Changing a minibinder against a glycolipid transfer protein

The starting design is a 64-residue minibinder that lays two helices against a mostly helical patch of its target, glycolipid transfer protein isoform X1 from Ceratosolen solmsi marchali. Every structure and outcome here comes from computation, not from an assay.

Target sequence: MNLPMFPEPINGEISSKDFLTASRGVIRILDYCGKMFMPVKHNLQVNIDKIAKIFNLNRKNYSTLQKIIIEQKNEVESRTVIDALLWLGRGLHMIQLFFESIVNDFESGKGSEDLVACLNKSYELTLEPYHGYISQQLYGLLARMMPTRSQILQSIANGFYLLINSYISLLWIGRVHTTIWIFVKINHYRI

Starting binder sequence: SSEEYKKYKRKMKKLEKLLLKLLDLMSSDDDSDSEDSKSERRKRRRKIKKLFKEVDKEIKEMYA

A model of the two together, with the target as the first chain:
Amino acid sequence: MNLPMFPEPINGEISSKDFLTASRGVIRILDYCGKMFMPVKHNLQVNIDKIAKIFNLNRKNYSTLQKIIIEQKNEVESRTVIDALLWLGRGLHMIQLFFESIVNDFESGKGSEDLVACLNKSYELTLEPYHGYISQQLYGLLARMMPTRSQILQSIANGFYLLINSYISLLWIGRVHTTIWIFVKINHYRI
Amino acid sequence: SSEEYKKYKRKMKKLEKLLLKLLDLMSSDDDSDSEDSKSERRKRRRKIKKLFKEVDKEIKEMYA
């Protein structure tokens, strides 16, 4: 599988086209990770579609995420695309942190059979502060579906580990999320 | 067997449908700009709780 890289900022701006392409790549990875990620995958897809709708209205005027944020400021539905950017960034950031934790756990030689701790840490650092009670409870149910270390090691023969390890070397997701958050805040949107 | 695989696929589709319905209801419940009545909010919360229990049941049956 050839994963598209997340774009580096150019003159402080992130290409909308390349960002959407890379975000869709993450959804393809989640297809290999099990059904526990279905709500995250669904949320990522919904938010990608909202952003893509705006981008496709005028690809020149919305060529970067920053331009989307600025040019949408006074539009009636500006909150919809801004929320989509924020939630997409949070979801992508959770996925990055989780994959980093899995790779670190496997390379440490001290791995636990129970990988829920990796999932919990990633969730706590990213989505949990923004989730309401019901969303947090649903997370708890889905965490029961987390594969064991042995089950994941069996899937490594199918290239899953190499895919995750290659992806984590593209550590742009956390920087993209931070850039989106800062630029939304500078433009006085409610967070 | 092929029949066992078909049964597994059917259960996974059921779980997916339940989760999507639950996510839709949770999205509506988070809309703080709504002027929904207290009765409407209570009815929606009961539907969420019911679907939550169904999701829990399906997960337990698949991962027991």
């Amino acid at each position: 599988m050839n994963l598209p890289m997340f774009p580096e900022p150019i003159n402080g701006e992130i290409s909308s086209k390349d960002f959407l392409t890379a975000s869709r790549g993450v959804i393809r990875i989640l297809d290999y990770c099990g059904k526990m990620f279905m709500p995250v995958k669904h949320n990522l897809q919904v938010n990608i579609d909202k952003i893509a709708k705006i981008f496709n209205l005028n690809r020149k005027n919305y060529s970067t995420l920053q331009k989307i944020i600025i040019e949408q400021k006074n539009e009636v539905e500006s909150r919809t695309v801004i929320d989509a950017l924020l939630w997409l960034g949070r979801g992508l950031h959770m996925i990055q942190l989780f994959f980093e934790s899995i790779v670190n756990d496997f390379e440490s030689g001290k791995g636990s059979e129970d990988l829920v701790a990796c999932l919990n840490k990633s969730y706590e650092l990213t989505l949990e502060p923004y989730h309401g009670y019901i969303s947090q409870q649903l997370y708890g149910l889905l965490a029961r579906m987390m594969p064991t270390r042995s089950q994941i090691l069996q899937s490594i023969a199918n290239g899953f580990y190499l895919l995750i390890n290659s992806y984590i070397s593209l550590l742009w997701i956390g920087r993209v999320h931070t850039t989106i958050w800062i630029f939304v805040k500078i433009n006085h949107y409610r967070i | 067997s092929s029949e066992e695989y078909k049964k597994y696929k059917r259960k996974m589709k059921k779980l997916e449908k339940l989760l999507l319905k639950l996510l839709d209801l949770m999205s509506s419940d988070d809309d703080s700009d709504s002027e929904d009545s207290k009765s409407e909010r209570r009815k929606r919360r009961r539907k969420i709780k019911k679907l939550f229990k169904e999701v829990d049941k399906e997960i337990k049956e698949m991962y027991a």

On the binder's first helix, M12, E16, L19, L20 and L23 cover the target's K35, M38, P39 and H42, while L15, L19, L22 and M26 reach its stretch from I134 to M145. The second helix meets that same stretch with F52, D56, I59 and Y63. Each trial changes the incumbent, meaning the best design so far, and is compared with it.

If we make L23→I, do we lose affinity? No, the prediction is that we keep it. Leucine at this first-helix position rests against the target's P39 and H42, and isoleucine does too. Moving the branch point preserves both size and nonpolar character, which is probably enough here. The starting design stays the incumbent.

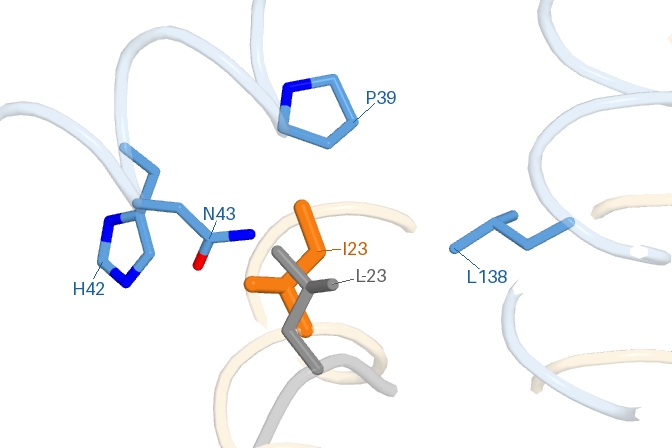
L23→I near the target's P39, H42, N43 and L138, with the old side chain in gray, the new one in orange and target residues in blue. In every panel, a dashed line is a polar contact in that particular model; the text counts only contacts that most of the models share.

How should K43→E rank against the incumbent? Level with it, by prediction. The binder's residue 43 lies on the second helix and has no lasting contact with the target as either lysine or glutamate, so the reversed charge seems to have nothing to act on. The change is not kept.

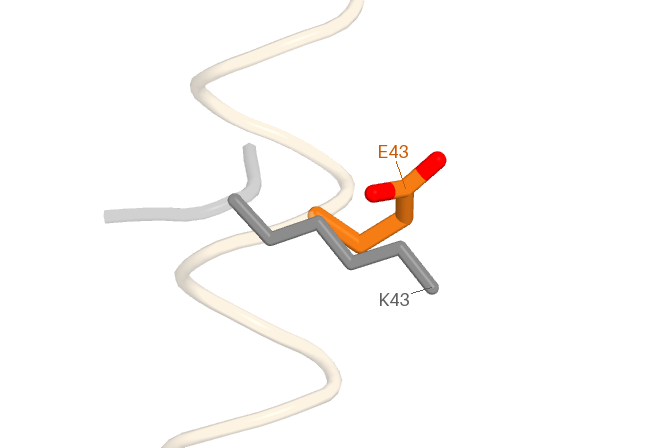
K43→E, with no target residue near enough to draw.

Imagine a binder that differs only by E16→P. How would its affinity compare? It is predicted to be far lower. E16 forms a salt bridge with the target's K35 and leans on M38, whereas the proline variant cannot be placed reliably on the target. Proline removes the charge and also lacks the backbone NH that a helix needs for hydrogen bonding. Either could be responsible, and E16 stays.

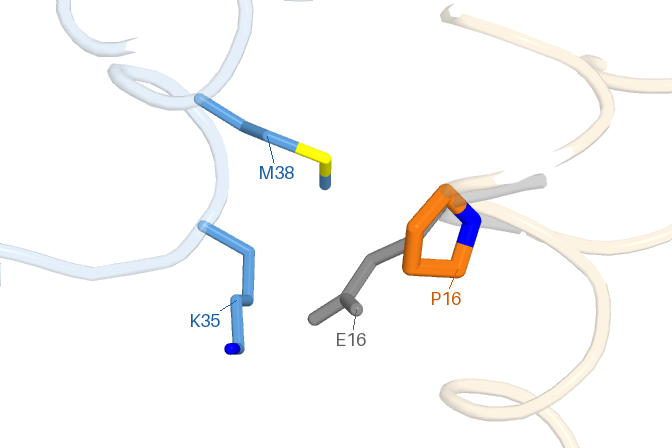
E16→P beside the target's K35 and M38, with the variant overlaid on the earlier pose.

Is L22→I beneficial, detrimental or neutral? Neutral, as modelled. Leucine on the first helix sits against the target's L138, which isoleucine only grazes. Elsewhere, the binder's E16 settles closer against the target's K35, L20 leaves H42, and K60 is no longer close to R144. These shifts appear to balance, and the incumbent stands.

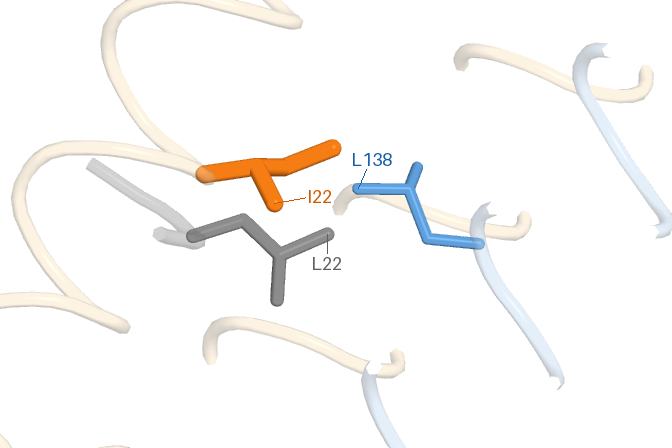
L22→I next to the target's L138.

Is M26→D expected to keep, gain or lose binding? It is expected to lose a great deal. Methionine extends from the first helix across the target's I134, S135 and L138, and with aspartate no dependable pose emerges. A short, charged side chain is likely a poor partner for this largely nonpolar surface, where it would give up water with little in return. The change is dropped.

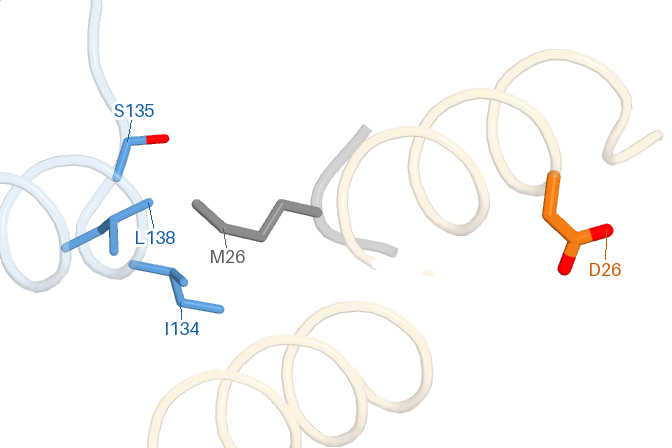
M26→D by the target's I134, S135 and L138, with the variant overlaid on the earlier pose.

Does making L23→A cost affinity? Yes, predicted affinity falls sharply. Leucine's contacts with the target's P39 and H42 give way to an uncertain pose. Since isoleucine is tolerated, the position seems to need nonpolar bulk that alanine's lone methyl group cannot supply. L23 remains.

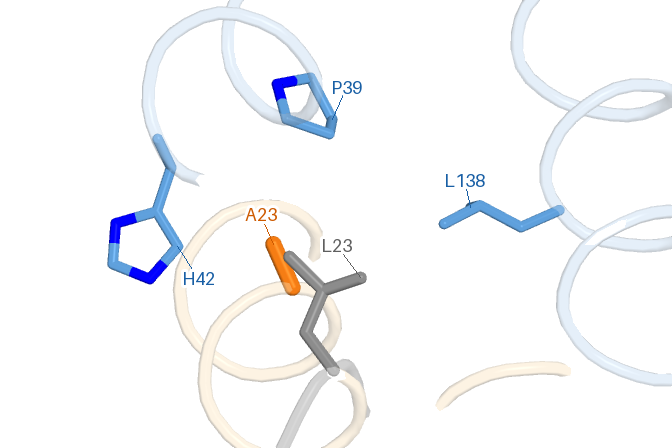
L23→A near the target's P39, H42 and L138.

Where does F52→E rank against the incumbent? Far below it in predicted binding. The phenylalanine on the second helix lies across the target's Q137, L138 and L141, but the glutamate variant finds no convincing placement. Putting a carboxylate against two leucines probably both removes hydrophobic contact and adds the cost of burying a charge. It is not carried forward.

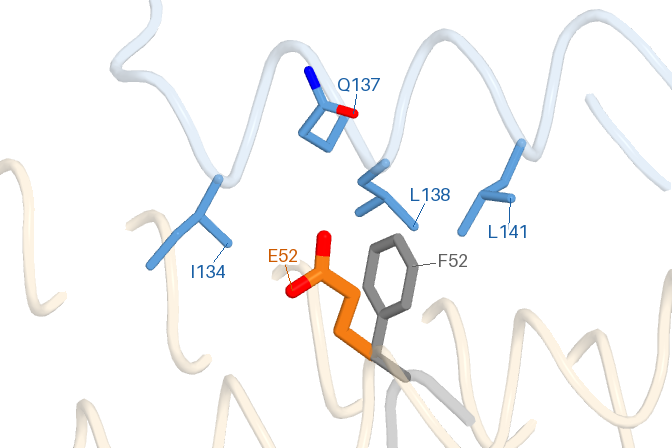
F52→E among the target's I134, Q137, L138 and L141.

Suppose the only difference is L22→F. How does affinity compare? The computed affinity is much lower. Leucine meets the target's L138, while phenylalanine leaves the binder without a trustworthy pose. Leucine and isoleucine both serve here, so the likely trouble is a large, rigid ring in a space suited to something smaller. We keep L22.

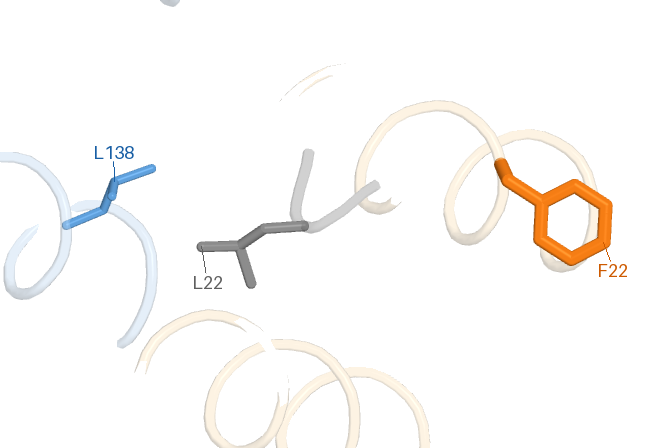
L22→F beside the target's L138, with the variant overlaid on the earlier pose.

Which label fits Y63→W: beneficial, detrimental or neutral? Strongly detrimental, according to the prediction. Tyrosine near the end of the second helix rests on the target's M145, and with tryptophan the complex is no longer modelled with confidence. Both rings can pair well with methionine, so the old contact does not explain the loss, though tryptophan may simply be too broad. Y63 stays.

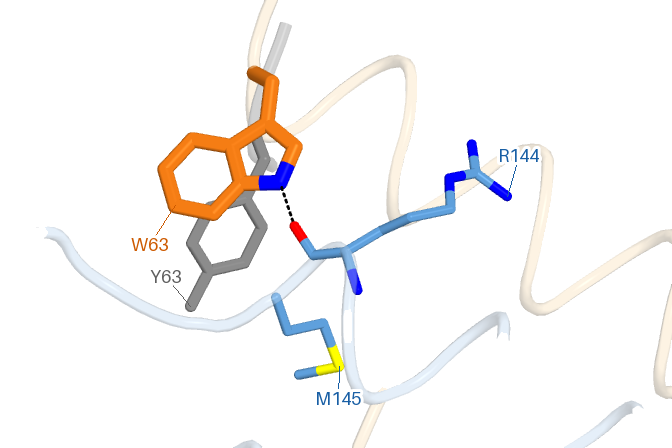
Y63→W near the target's R144 and M145.

Should we expect S27→D to keep, gain or lose binding? It is predicted to gain. Serine on the first helix has no steady partner, but aspartate hydrogen-bonds to the target's H42. Its carboxylate reaches a little farther and is a good acceptor for a histidine NH. That bond plausibly outweighs two losses, the binder's L20 contact with H42 and its D56 salt bridge to the target's R144. This variant becomes the incumbent.

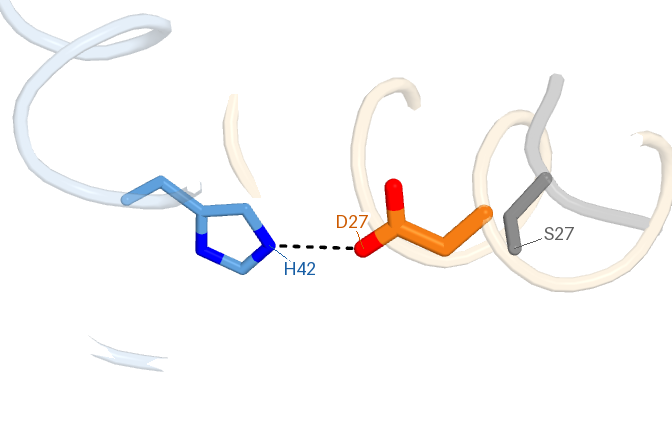
S27→D next to the target's H42.

If we now make V55→L, do we lose affinity? No, modelled affinity holds about steady. Valine on the second helix just brushes the target's L138, while the longer leucine lies against L141, and the salt bridge from the binder's D56 to R144 returns. The added contacts bring no clear benefit, so the incumbent keeps V55.

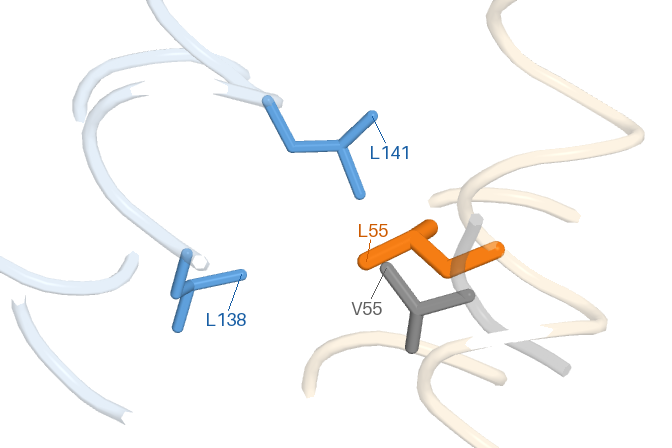
V55→L near the target's L138 and L141.

How does V55→H rank against the incumbent? The prediction puts it far below. Histidine presses on the target's L138, which valine hardly reaches, but it does so with the binder in a different pose. A polar ring may be hard to accommodate where valine and leucine both fit. The change is set aside.

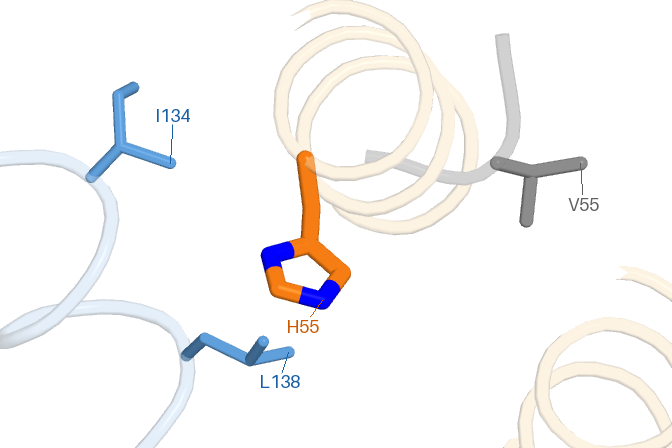
V55→H near the target's I134 and L138, with the old binder overlaid on the new pose.

Picture the incumbent with just M26→L. How would its affinity compare? It is expected to be far weaker. Methionine contacts the target's I134 and S135 in this design, and the leucine variant has no reliable pose. With aspartate and leucine both faring badly, being nonpolar is evidently not enough. The site may depend on methionine's long, flexible, unbranched shape, and M26 is retained.

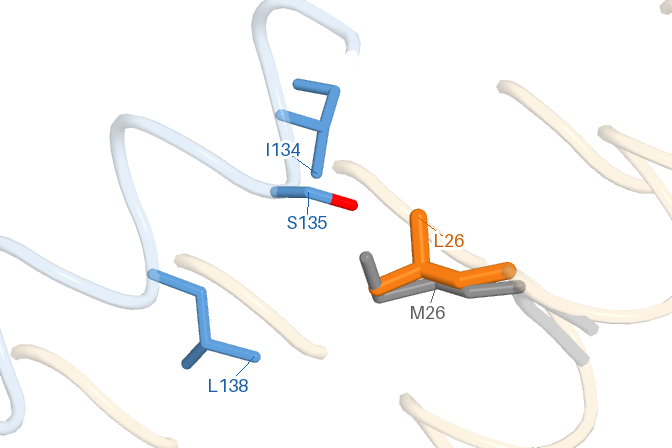
M26→L by the target's I134, S135 and L138.

Would we call K60→T beneficial, detrimental or neutral? Beneficial, in the computed comparison. Lysine on the second helix holds a positive charge close to the target's positive R144. Threonine removes that charge and hydrogen-bonds to the arginine, and the binder's D56 regains its salt bridge to it as well. Trading repulsion for attraction is the likely reason. The incumbent now carries S27→D/K60→T.

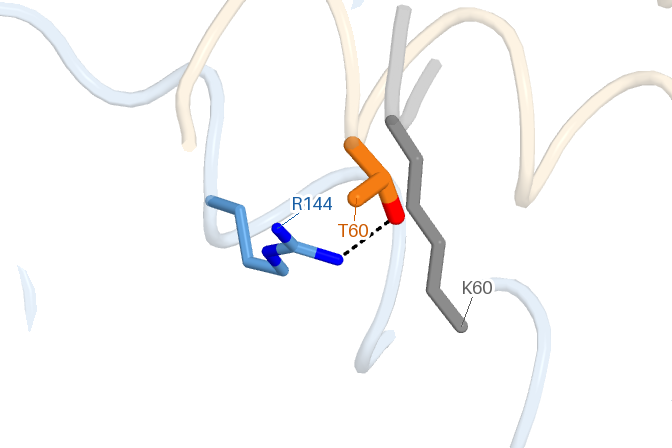
K60→T beside the target's R144.

Is K49→F likely to keep, gain or lose binding? The prediction is a large loss. Neither lysine nor phenylalanine at this second-helix position touches the target consistently, and the one new interaction is a hydrogen bond from the binder's D33 to the target's T80. The contacts do not account for the result. K49 is kept.

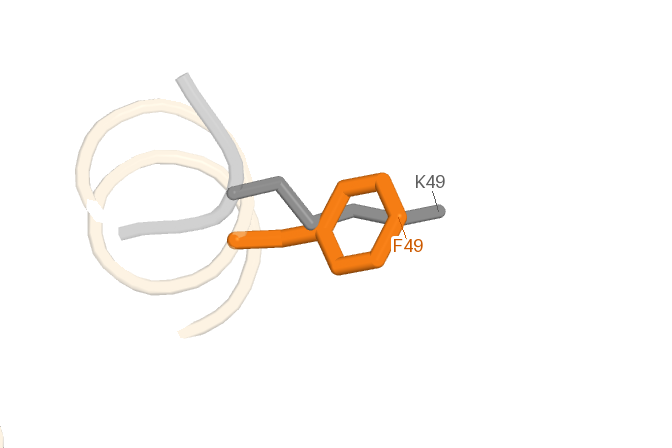
K49→F, with no target residue near enough to draw.

Do we give up affinity by making F52→L? No, we are predicted to gain it. Phenylalanine lies on the target's Q137, L138 and L141, whereas leucine keeps L138 and picks up I134. The binder's V55 now meets L141, and its D27 nestles against H42. Given the glutamate result, the position seems to need a nonpolar side chain, and a smaller one may let the helices seat better. The new incumbent is S27→D/F52→L/K60→T.

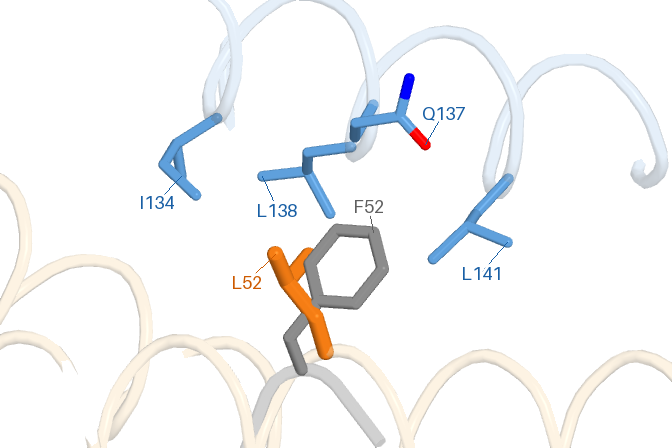
F52→L among the target's I134, Q137, L138 and L141.

Where should D56→S be ranked? Below the incumbent in predicted binding. Aspartate on the second helix touches the target's L141 and forms a salt bridge with R144, and serine keeps only the L141 contact. The binder's L52 gains L141, but V55 loses it and I59 loses L142. The missing charge pair probably contributes, along with this looser packing. D56 stays.

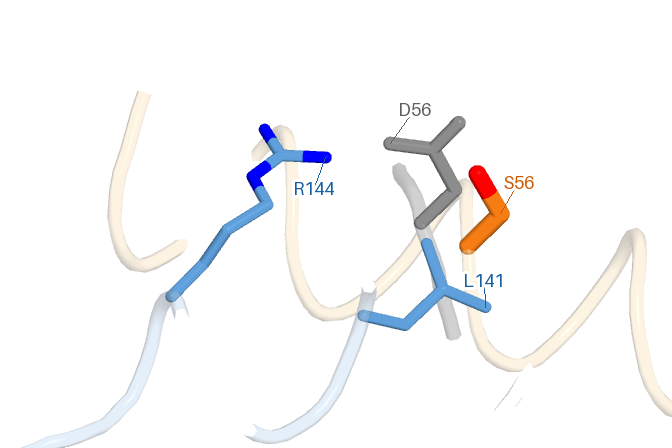
D56→S near the target's L141 and R144.

Imagine L23→I on the current incumbent. How would affinity compare? It is again predicted to be roughly unchanged. Isoleucine keeps leucine's contacts with the target's P39 and H42 and adds M38, while the binder's L52 slips off I134. The two side chains look interchangeable here in both backgrounds, and the incumbent stands.

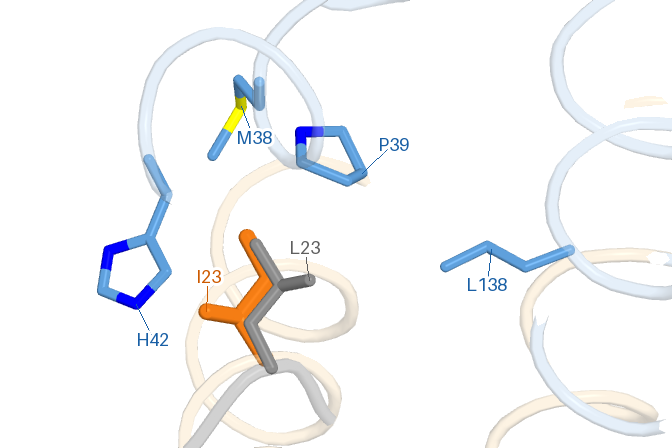
L23→I near the target's M38, P39, H42 and L138.

The best design overall is S27→D/F52→L/K60→T. It has a confidently modelled interface and is predicted to bind far better than the starting design.

Final binder sequence: SSEEYKKYKRKMKKLEKLLLKLLDLMDSDDDSDSEDSKSERRKRRRKIKKLLKEVDKEITEMYA

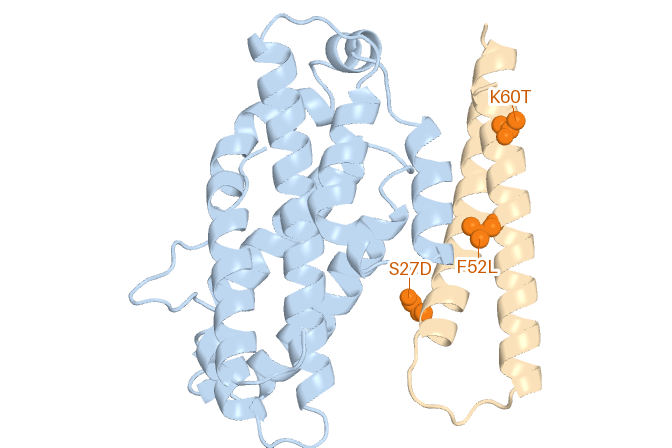
The whole final complex, with the target in pale blue, the binder in pale orange and the side chains that differ from the start as orange spheres.

The predictions favor a closely fitted nonpolar core against the target's M38, P39, I134, L138, L141, L142 and M145. On the binder, that means leucine or isoleucine at 22 and 23, methionine at 26, leucine over phenylalanine at 52, valine or leucine at 55, and tyrosine over tryptophan at 63. M12, L15, L19, L20, I48 and I59 also contribute contacts, though no trial tests them.

Around that core, the predictions favor partners for the target's polar side chains: aspartate at 27 for H42, aspartate at 56 and threonine at 60 for R144, and the original glutamate at 16 for K35. They disfavor a positive charge beside R144, acids at 26 or 52, proline at 16, too little bulk at 23, and rings at 22 or 55. Even a nonpolar swap can be costly, as leucine at 26 is, and so can a change away from the interface, as phenylalanine at 49 is.